Student: The target is a plasmid stabilization protein from Flavobacteriales.

Target sequence: MKIVWEDRALSDLKNAISFIKLQSPKNAEMVLEKLIKLSESLSNMPYKFPKEPVYNRENIRFVTKWSFKIIYQVENEMIIILRIFSIHQNPDKILE

Starting antibody Fv: VH: EVQLVQSGAEVKKPGESLKISCKGSGYLFLIYKIGWVRQMPGKGLEWMGDIYILKSETTYSEKFKVQVTISADKSISTAYLQWSSLKASDTAMYYCARIGPKMIAALEGIIQYWGQGTLVTVSS VL: DIVMTQTPLSLSVTPGQPASISCRSSQSLLDSNGDTFLHWYLQKPGQSPQLLIYKVSNRASGVPDRFSGSGSGTDFTLKISRVEAEDVGVYYCSQSRTSPITFGQGTKVEIK

Predicted structure:
């Protein structure tokens, strides 16, 4: 399956990595690499992770790593990364 | 603002080594490719190769594969083009360029941003 | 390698008149997703190249609507509806369907 990132998810990723980079550039690089690797793994059994409850659609799922929630959509032969959301944020902001 | 800033012009003699640089800013440097494009005096554009920064994966045009080395330093958001032994025929303008990666389908293979160019002059 | 062939290689245009540049690829640039990986770049005198049109017909940010791209498969066209003095330079078509990325020879556009 093809993995693609929407503009909002790329912006989310940039913001998350920039915050970590202020404290540790090495940790920022490691976190970026691991989040990308996690997103690439989603093509294998894409429905194994739970449905995202705010979107509430069978084809919109999420996976967590550290303090990050990756929200993705399974569409045809694609995995579309929709958001990278901090679990410390208000969940109602997912749709914003 | 996305910027690609290249190192300054170089005047070299045949047989000398050279490493020119391209520093990216204003975007997630790691997830894009940086490509190198040669333009000989009065000639068109030639893609030399690129590097996918995150995985340090290089791809070369067969014409340039043994001529140059493409590398990057992730910690300073910088890509490099390097010759071990310059020839007079290497006299050209060299551009770095940000190439969209596969993970960004809308931009895949598209050169959206170019550096200002580095003029390399190789003469006796 | 996919060979990109541009015609004409030089074009002299009266200001305000249309211009048309043809680009032909040695292989189809269409992928399995329906995207066509044909792009146009403009290099103005003394400047770096800049993206003008991507994926056949999409204008890059800041590109005036007098520029349009069309075509499919192996045959593509860039049109300028009314050439202005600022449009002078060398236009390159390029493909990114397969590695290596290749460019056309360039079309030099001048004002008469």
């Amino acid at each position: 399956m093809k993995i693609v990132w929407e503009d909002r998810a790329l912006s989310d990723l940039k913001n998350a990595i920039s915050f970590i980079k202020l404290q540790s550039p090495k940790n920022a690089e490691m976190v970026l690499e691991k989040l990308i690797k996690l997103s690439e793994s989603l093509s294998n059994m894409p429905y194994k992770f739970p449905k995202e409850p705010v979107y509430n659609r069978e084809n919109i799922r999420f996976v967590t790593k550290w303090s990050f929630k990756i929200i993705y959509q399974v569409e045809n032969e694609m995995i579309i990364i929709l958001r990278i959301f901090s679990i410390h944020q208000n969940p109602d902001k997912i749709l914003e | 603002e996305v910027q690609l800033v290249q190192s300054g012009a170089e005047v070299k003699k045949p047989g000398e080594s050279l490493k020119i640089s391209c520093k990216g800013s204003g975007y997630l440097f790691l997830i894009y490719k940086i490509g190198w494009v040669r333009q000989m005096p009065g000639k068109g554009l030639e893609w030399m190769g690129d590097i996918y920064i995150l995985k340090s994966e290089t791809t070369y045009s067969e014409k340039f594969k043994v001529q140059v080395t493409i590398s990057a330093d992730k910690s300073i958001s910088t890509a490099y083009l390097q010759w071990s032994s310059l020839k007079a025929s290497d006299t050209a303008m060299y551009y770095c360029a940000r190439i969209g990666p596969k993970m960004i389908a809308a931009l895949e293979g598209i050169i959206q941003y170019w550096g200002q160019g580095t003029l390399v002059t190789v003469s006796s | 390698d996919i060979v990109m062939t541009q015609t004409p290689l030089s074009l002299s245009v009266t200001p305000g008149q249309p211009a048309s540049i043809s680009c032909r690829s040695s292989q189809s640039l269409l992928d399995s997703n329906g995207d066509t990986f044909l792009h146009w770049y403009l290099q103005k005198p003394g400047q770096s190249p800049q993206l003008l049109i991507y994926k056949v017909s999409n204008r890059a940010s800041g590109v005036p609507d007098r520029f349009s791209g069309s075509g499919s498969g192996t045959d593509f066209t860039l049109k300028i509806s009314r050439v202005e003095a600022e449009d002078v330079g060398v236009y390159y078509c390029s493909q990114s369907r397969t590695s290596p990325i290749t460019f056309g020879q360039g079309t030099k556009v001048e004002i008469k």

Tutor: Every structure and binding outcome here is a computer prediction, not a measurement.

Student: With residues numbered sequentially along each chain, what does VH L28Y do?

Tutor: It makes the design far less likely to bind, by the model. In the starting design, our incumbent, VH Leu28 in CDR-H1 rests against Leu13, Lys14 and Ile17 on a target helix. The tyrosine variant has no reliable docked structure, so we can only infer that its larger, more polar side chain fits this patch poorly.

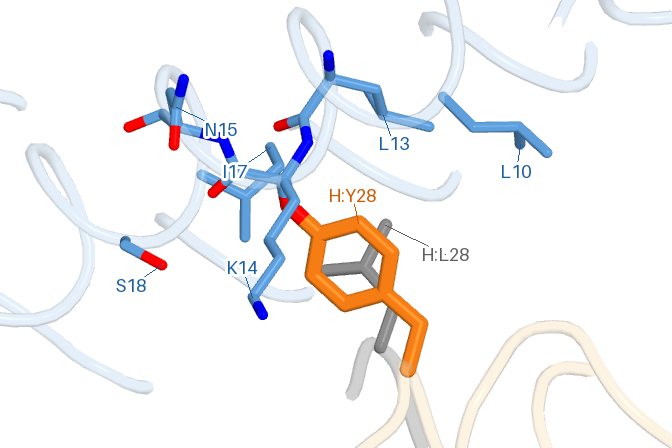
VH L28Y near target Leu13, Lys14 and Ile17, with the old side chain gray, the new one orange and target residues blue. Only one of the repeated predictions is pictured each time, with dashes for its possible hydrogen bonds; the text follows the consensus of the predictions, so the two can differ.

Student: What about VH M103L, in CDR-H3?

Tutor: Predicted binding is sharply reduced. VH Met103 makes a backbone-to-backbone hydrogen bond with target Trp5, in a strand, and lies against both Trp5 and target Ile36, in a helix. The model cannot place the leucine variant with confidence. Leucine is also hydrophobic, so methionine's longer, unbranched shape may be what counts.

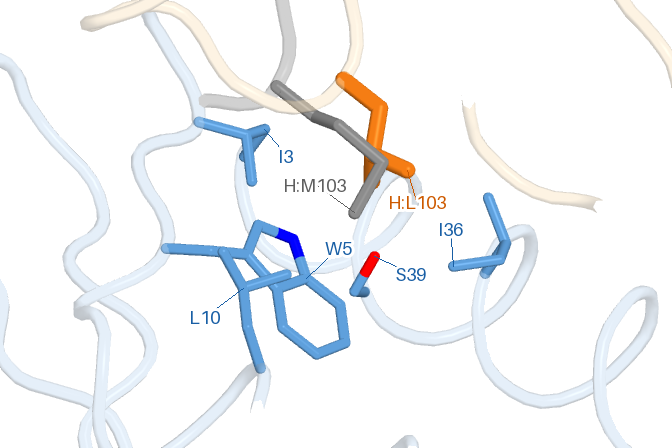
VH M103L beside target Trp5, Leu10 and Ile36.

Student: And VH L54Q?

Tutor: The calculation strongly disfavors it. VH Leu54 in CDR-H2 leans on target Glu33 and Ile36, whereas glutamine leaves the binding geometry uncertain. A polar amide is probably a poor cover for that isoleucine, whose side chain offers no hydrogen bonds to replace those with water.

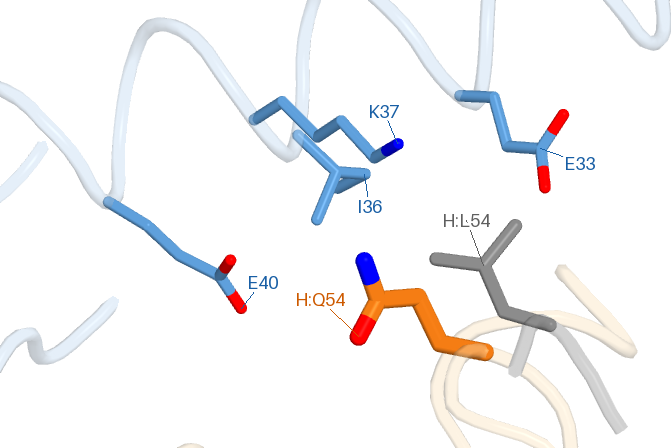
VH L54Q with target Glu33, Ile36, Lys37 and Glu40.

Student: How does VH L107N + VL N33D fare?

Tutor: The pair is predicted to diminish binding. VH Leu107 in CDR-H3 has no consistent target contact, and VL Asn33 in CDR-L1 only grazes target Lys2. An aspartate near a lysine might look attractive, but no dependable complex emerges. With both residues changed together, we cannot assign the loss to either.

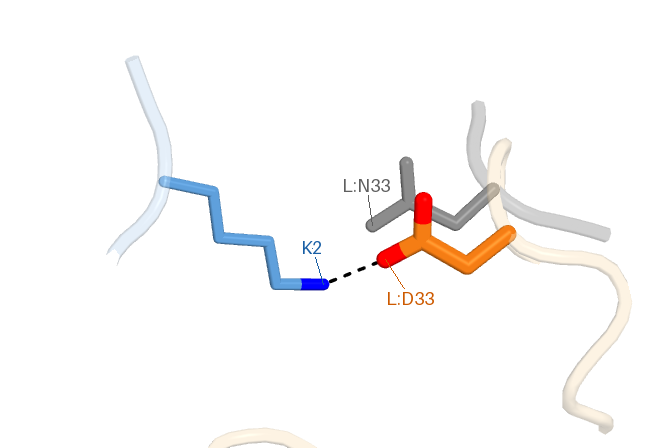
VL N33D next to target Lys2.

Student: What happens with VH M103V?

Tutor: By the model, this variant is less likely to bind than the start. Methionine's contacts with target Trp5 and Ile36 give way to an arrangement too uncertain to read. Valine is short and branches next to the backbone, so it may be unable to span those two residues.

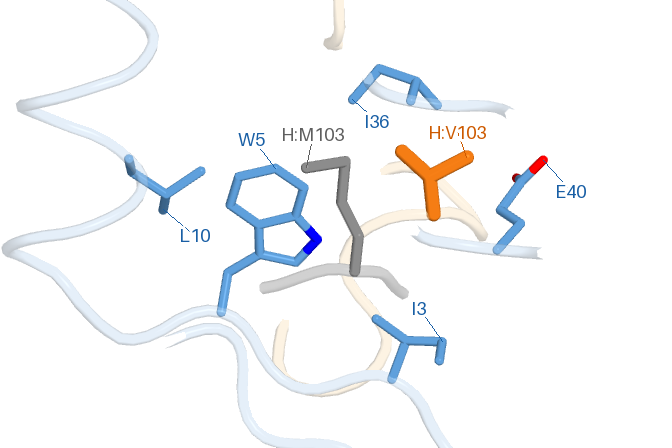
VH M103V among target Trp5, Leu10 and Ile36.

Student: Does VH L30N make a difference?

Tutor: Predicted binding is essentially unchanged, and the start remains the incumbent. VH Leu30 in CDR-H1 sits against target Glu29 and Leu32, which asparagine only skims. VH Lys74 in the framework also loses its packing with target Glu29. These contacts seem to contribute little.

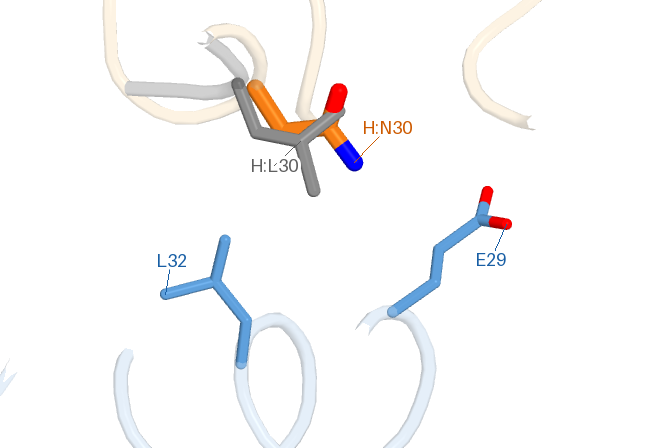
VH L30N facing target Glu29 and Leu32.

Student: What does VH A105R give?

Tutor: It is predicted to boost binding and becomes the incumbent. VH Ala105 in CDR-H3 packs against target Val4, while arginine just brushes target Val4 and Met78. Elsewhere, VH Leu28 picks up target Leu32, and VH Leu30 and Lys74 lose their packing with target Glu29. These mixed shifts do not explain the gain.

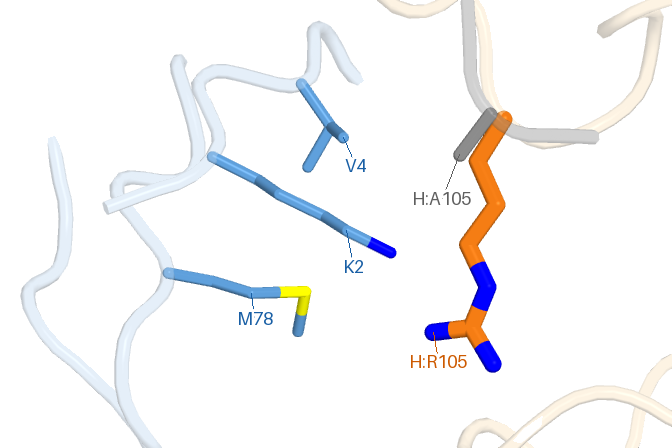
VH A105R near target Lys2, Val4 and Met78.

Student: With VH Arg105 carried forward, how is VH L30F?

Tutor: It is heavily disfavored by the calculation. In the incumbent, VH Leu30 contacts target Leu32 and Glu33; with phenylalanine, the model finds no convincing way to seat the antibody. Since the smaller asparagine is tolerated in the starting design, the likely trouble is a rigid ring crowding the helix.

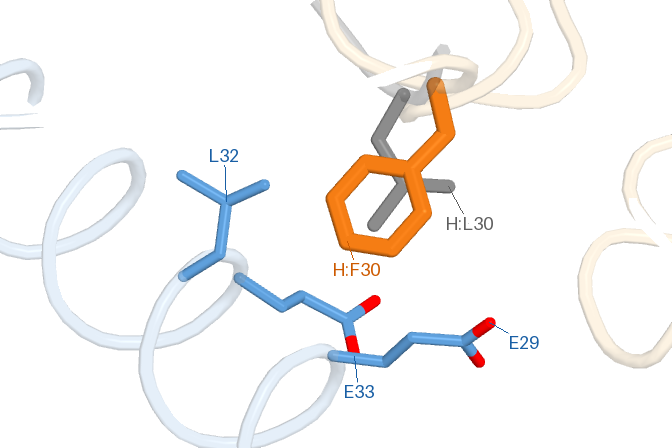
VH L30F alongside target Glu29, Leu32 and Glu33.

Student: And at the neighboring position, VH I31Y?

Tutor: Predicted binding falls steeply. VH Ile31 in CDR-H1 meets target Ile36, a pairing of two aliphatic side chains. The tyrosine variant's contacts cannot be trusted, but its ring and hydroxyl plausibly need more room, and more polar surroundings, than this spot offers.

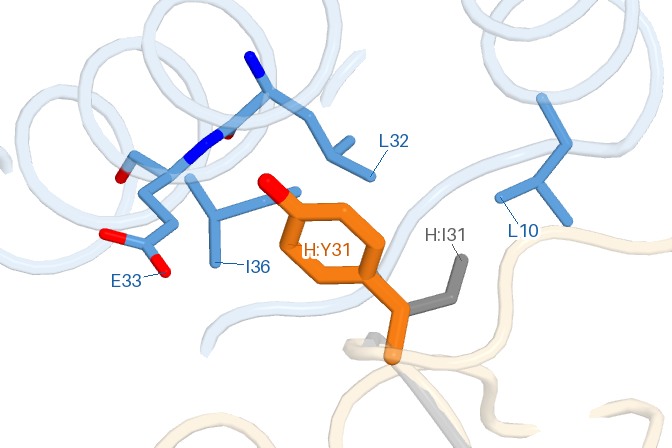
VH I31Y laid onto the incumbent's pose, with target Leu10, Leu32, Glu33 and Ile36.

Student: How does VH M103L behave alongside VH Arg105?

Tutor: Again it is predicted to diminish binding greatly. The incumbent's methionine still has its backbone hydrogen bond to target Trp5 and its packing with target Trp5 and Ile36, and leucine again yields no well-defined complex. The same result in two backgrounds strengthens the inference that shape matters here.

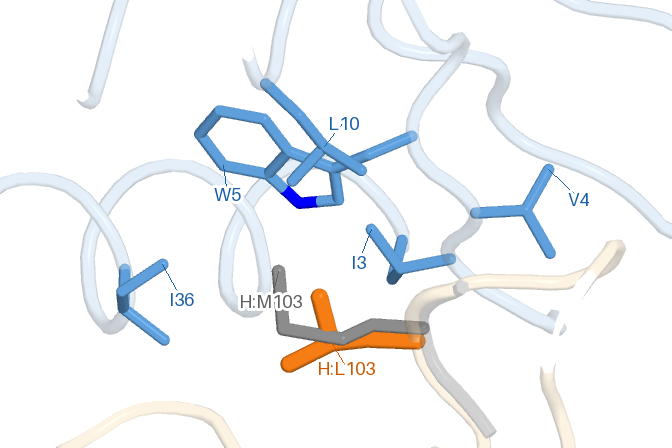
VH M103L with target Val4, Trp5 and Ile36.

Student: What about VL N33Y?

Tutor: Predicted binding is improved, so this substitution joins VH A105R in the incumbent. Where asparagine hardly reaches target Lys2, tyrosine lies against both Lys2 and Met78 on the target's strands. A broad ring suits methionine and the hydrocarbon stem of lysine, which may account for the gain. Meanwhile, VH Leu30 regains target Glu29, and VH Leu28 lets go of target Leu32.

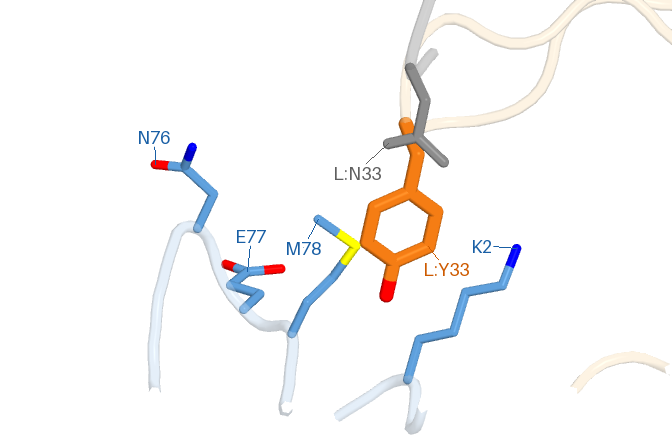
VL N33Y beside target Lys2, Glu77 and Met78.

Student: How does the model rate VH G26A?

Tutor: It is about as likely to bind as the incumbent, by the model, so glycine stays. VH Gly26 in CDR-H1 has a faint contact with target Lys14, and alanine has no lasting one. VH Tyr27 gains packing with target Ile17 and Lys21, and VL Tyr33 hydrogen-bonds to the backbone of target Glu77. However, VH Leu28 loses target Ile17 and VH Leu30 loses target Glu29, so the changes may cancel.

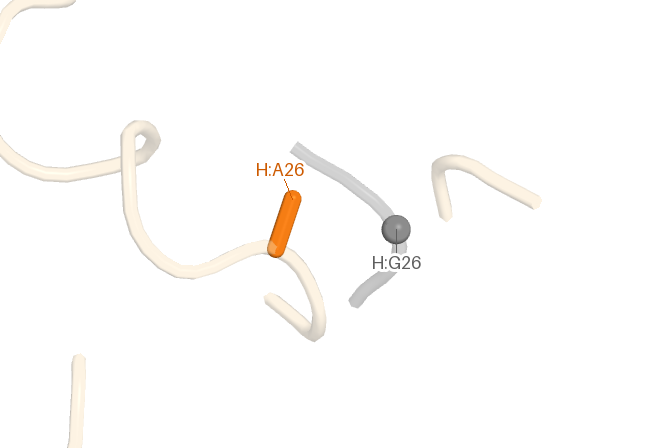
VH G26A, with no target residue close enough to be drawn.

Student: What comes of VH L54I + VH I110V?

Tutor: The calculation favors the pair, and both enter the incumbent. VH Ile54 covers target Glu33 and Ile36 just as leucine does, while VH position 110 in CDR-H3 makes no persistent target contact with either side chain. The contacts therefore leave the gain unexplained. A subtly better fit or loop shape is possible, but neither substitution can be credited alone.

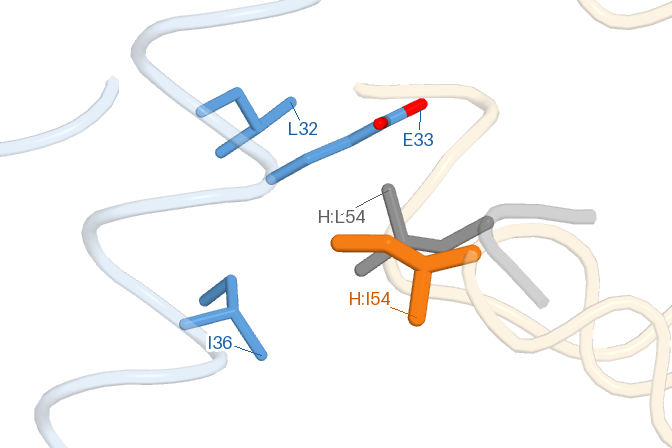
VH L54I near target Leu32, Glu33 and Ile36.

Student: And VH K102A?

Tutor: Predicted binding holds roughly level, and the incumbent keeps its lysine. Either residue at this CDR-H3 position makes only glancing contact with target Lys2, Ile3 and Val4. That suggests the long, charged side chain adds little to the interface.

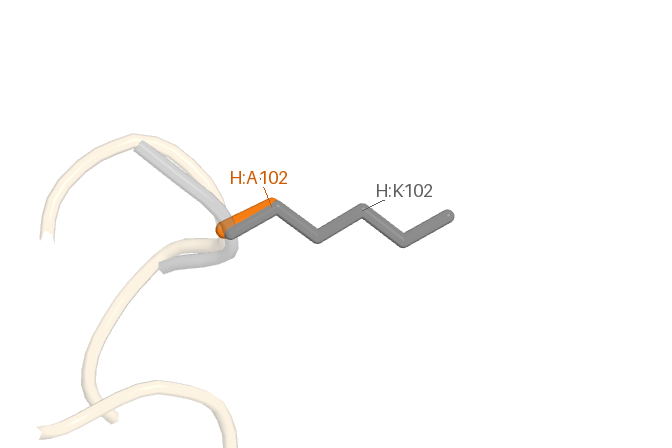
A close-up of VH K102A, with no target residue drawn.

Student: What is the effect of VH R105S?

Tutor: The variant is less likely to bind, by the model. In this incumbent VH Arg105 rests on target Val4, but so does serine, so no lost contact accounts for the drop. Arginine outranks both alanine and serine, which hints that its length or charge helps.

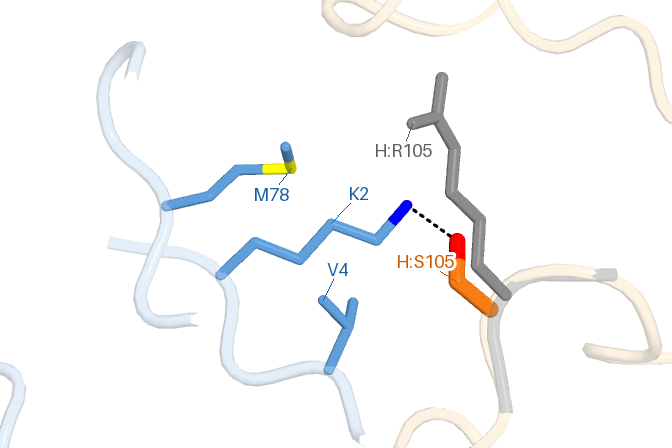
VH R105S with target Lys2, Val4 and Met78.

Student: How about VL Y33R?

Tutor: Predicted binding is reduced. Tyrosine's packing with target Lys2 and Met78 is replaced by a positive charge close to that lysine, and the salt bridge from VH Glu108 to target Lys2 disappears. Repulsion and the lost interactions probably outweigh a new contact between VH Leu30 and target Glu33.

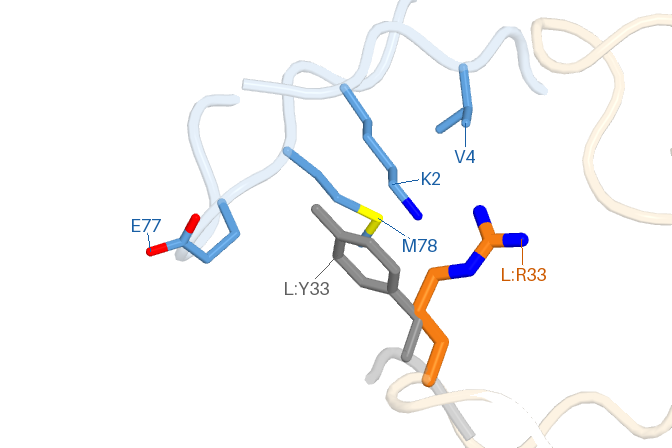
VL Y33R near target Lys2, Glu77 and Met78.

Student: What does VH L30N do in this incumbent?

Tutor: The calculation shows no real preference, so leucine is retained. As before, packing against target Glu29 and Leu32 fades to a light touch with asparagine. Close hydrophobic contact at this position appears optional in both backgrounds.

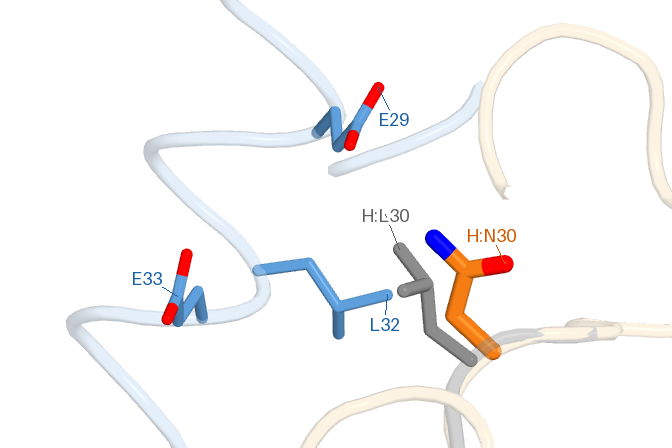
VH L30N beside target Glu29, Leu32 and Glu33.

Student: And VH M103R?

Tutor: It is predicted to diminish binding severely. Yet arginine keeps the backbone hydrogen bond to target Trp5 and the packing with target Trp5 and Ile36, and it adds packing and a salt bridge with target Glu40. The contacts alone do not explain the loss. Perhaps drawing a charged group out of water into a largely hydrophobic site costs more than the salt bridge repays.

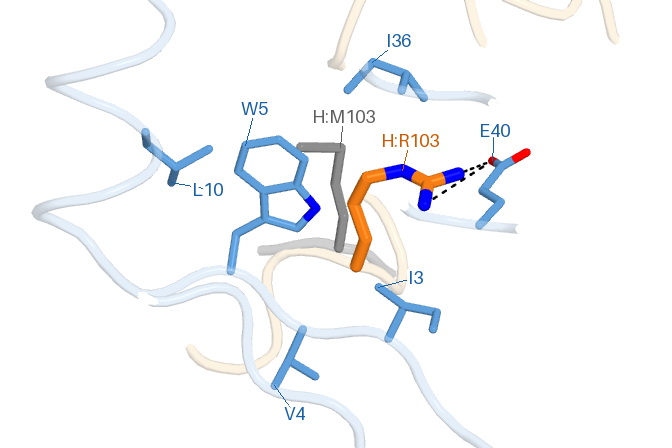
VH M103R among target Trp5, Ile36 and Glu40.

Student: Which design is best overall?

Tutor: The one carrying VH L54I + VH A105R + VH I110V + VL N33Y. By the model, it is far more likely to bind than the start, and its interface is predicted with confidence.

Its sequence: VH: EVQLVQSGAEVKKPGESLKISCKGSGYLFLIYKIGWVRQMPGKGLEWMGDIYIIKSETTYSEKFKVQVTISADKSISTAYLQWSSLKASDTAMYYCARIGPKMIRALEGVIQYWGQGTLVTVSS VL: DIVMTQTPLSLSVTPGQPASISCRSSQSLLDSYGDTFLHWYLQKPGQSPQLLIYKVSNRASGVPDRFSGSGSGTDFTLKISRVEAEDVGVYYCSQSRTSPITFGQGTKVEIK

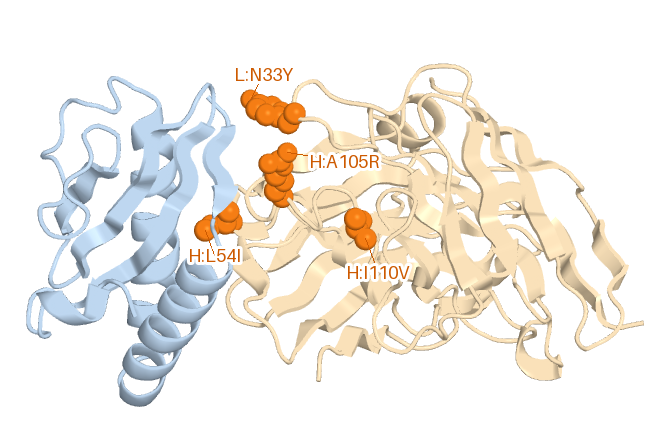
The whole final complex, with the target pale blue, the binder pale orange and side chains that differ from the start as orange spheres.

Student: So what does this target want from a binder?

Tutor: The predictions favor aliphatic side chains against its helices: VH Leu28 on target Leu13 and Lys14, VH Ile31 on target Leu32 and Ile36, and isoleucine or leucine at VH 54 on target Glu33 and Ile36. At VH 103, they prefer methionine to every alternative tried, linking target Trp5 and Ile36. On the strands, they favor the ring of VL Tyr33 against target Lys2 and Met78, and VH Arg105 over target Val4.

The modelled interface also has VH Ile104 on target Leu10, and salt bridges from VH Lys55, Lys74 and Glu108 to target Glu40, Glu33 and Lys2 respectively, though no variant changes those binder residues. There is some freedom elsewhere, since alanine at VH 26 or 102 and asparagine at VH 30 make little difference.

The predictions disfavor the aromatic rings tried at VH 28, 30 and 31, polar glutamine at VH 54, serine in place of VH Arg105, and a positive charge at VL 33 beside target Lys2. They also argue against trading VH Met103 for a branched or positively charged side chain, even one that gains a salt bridge.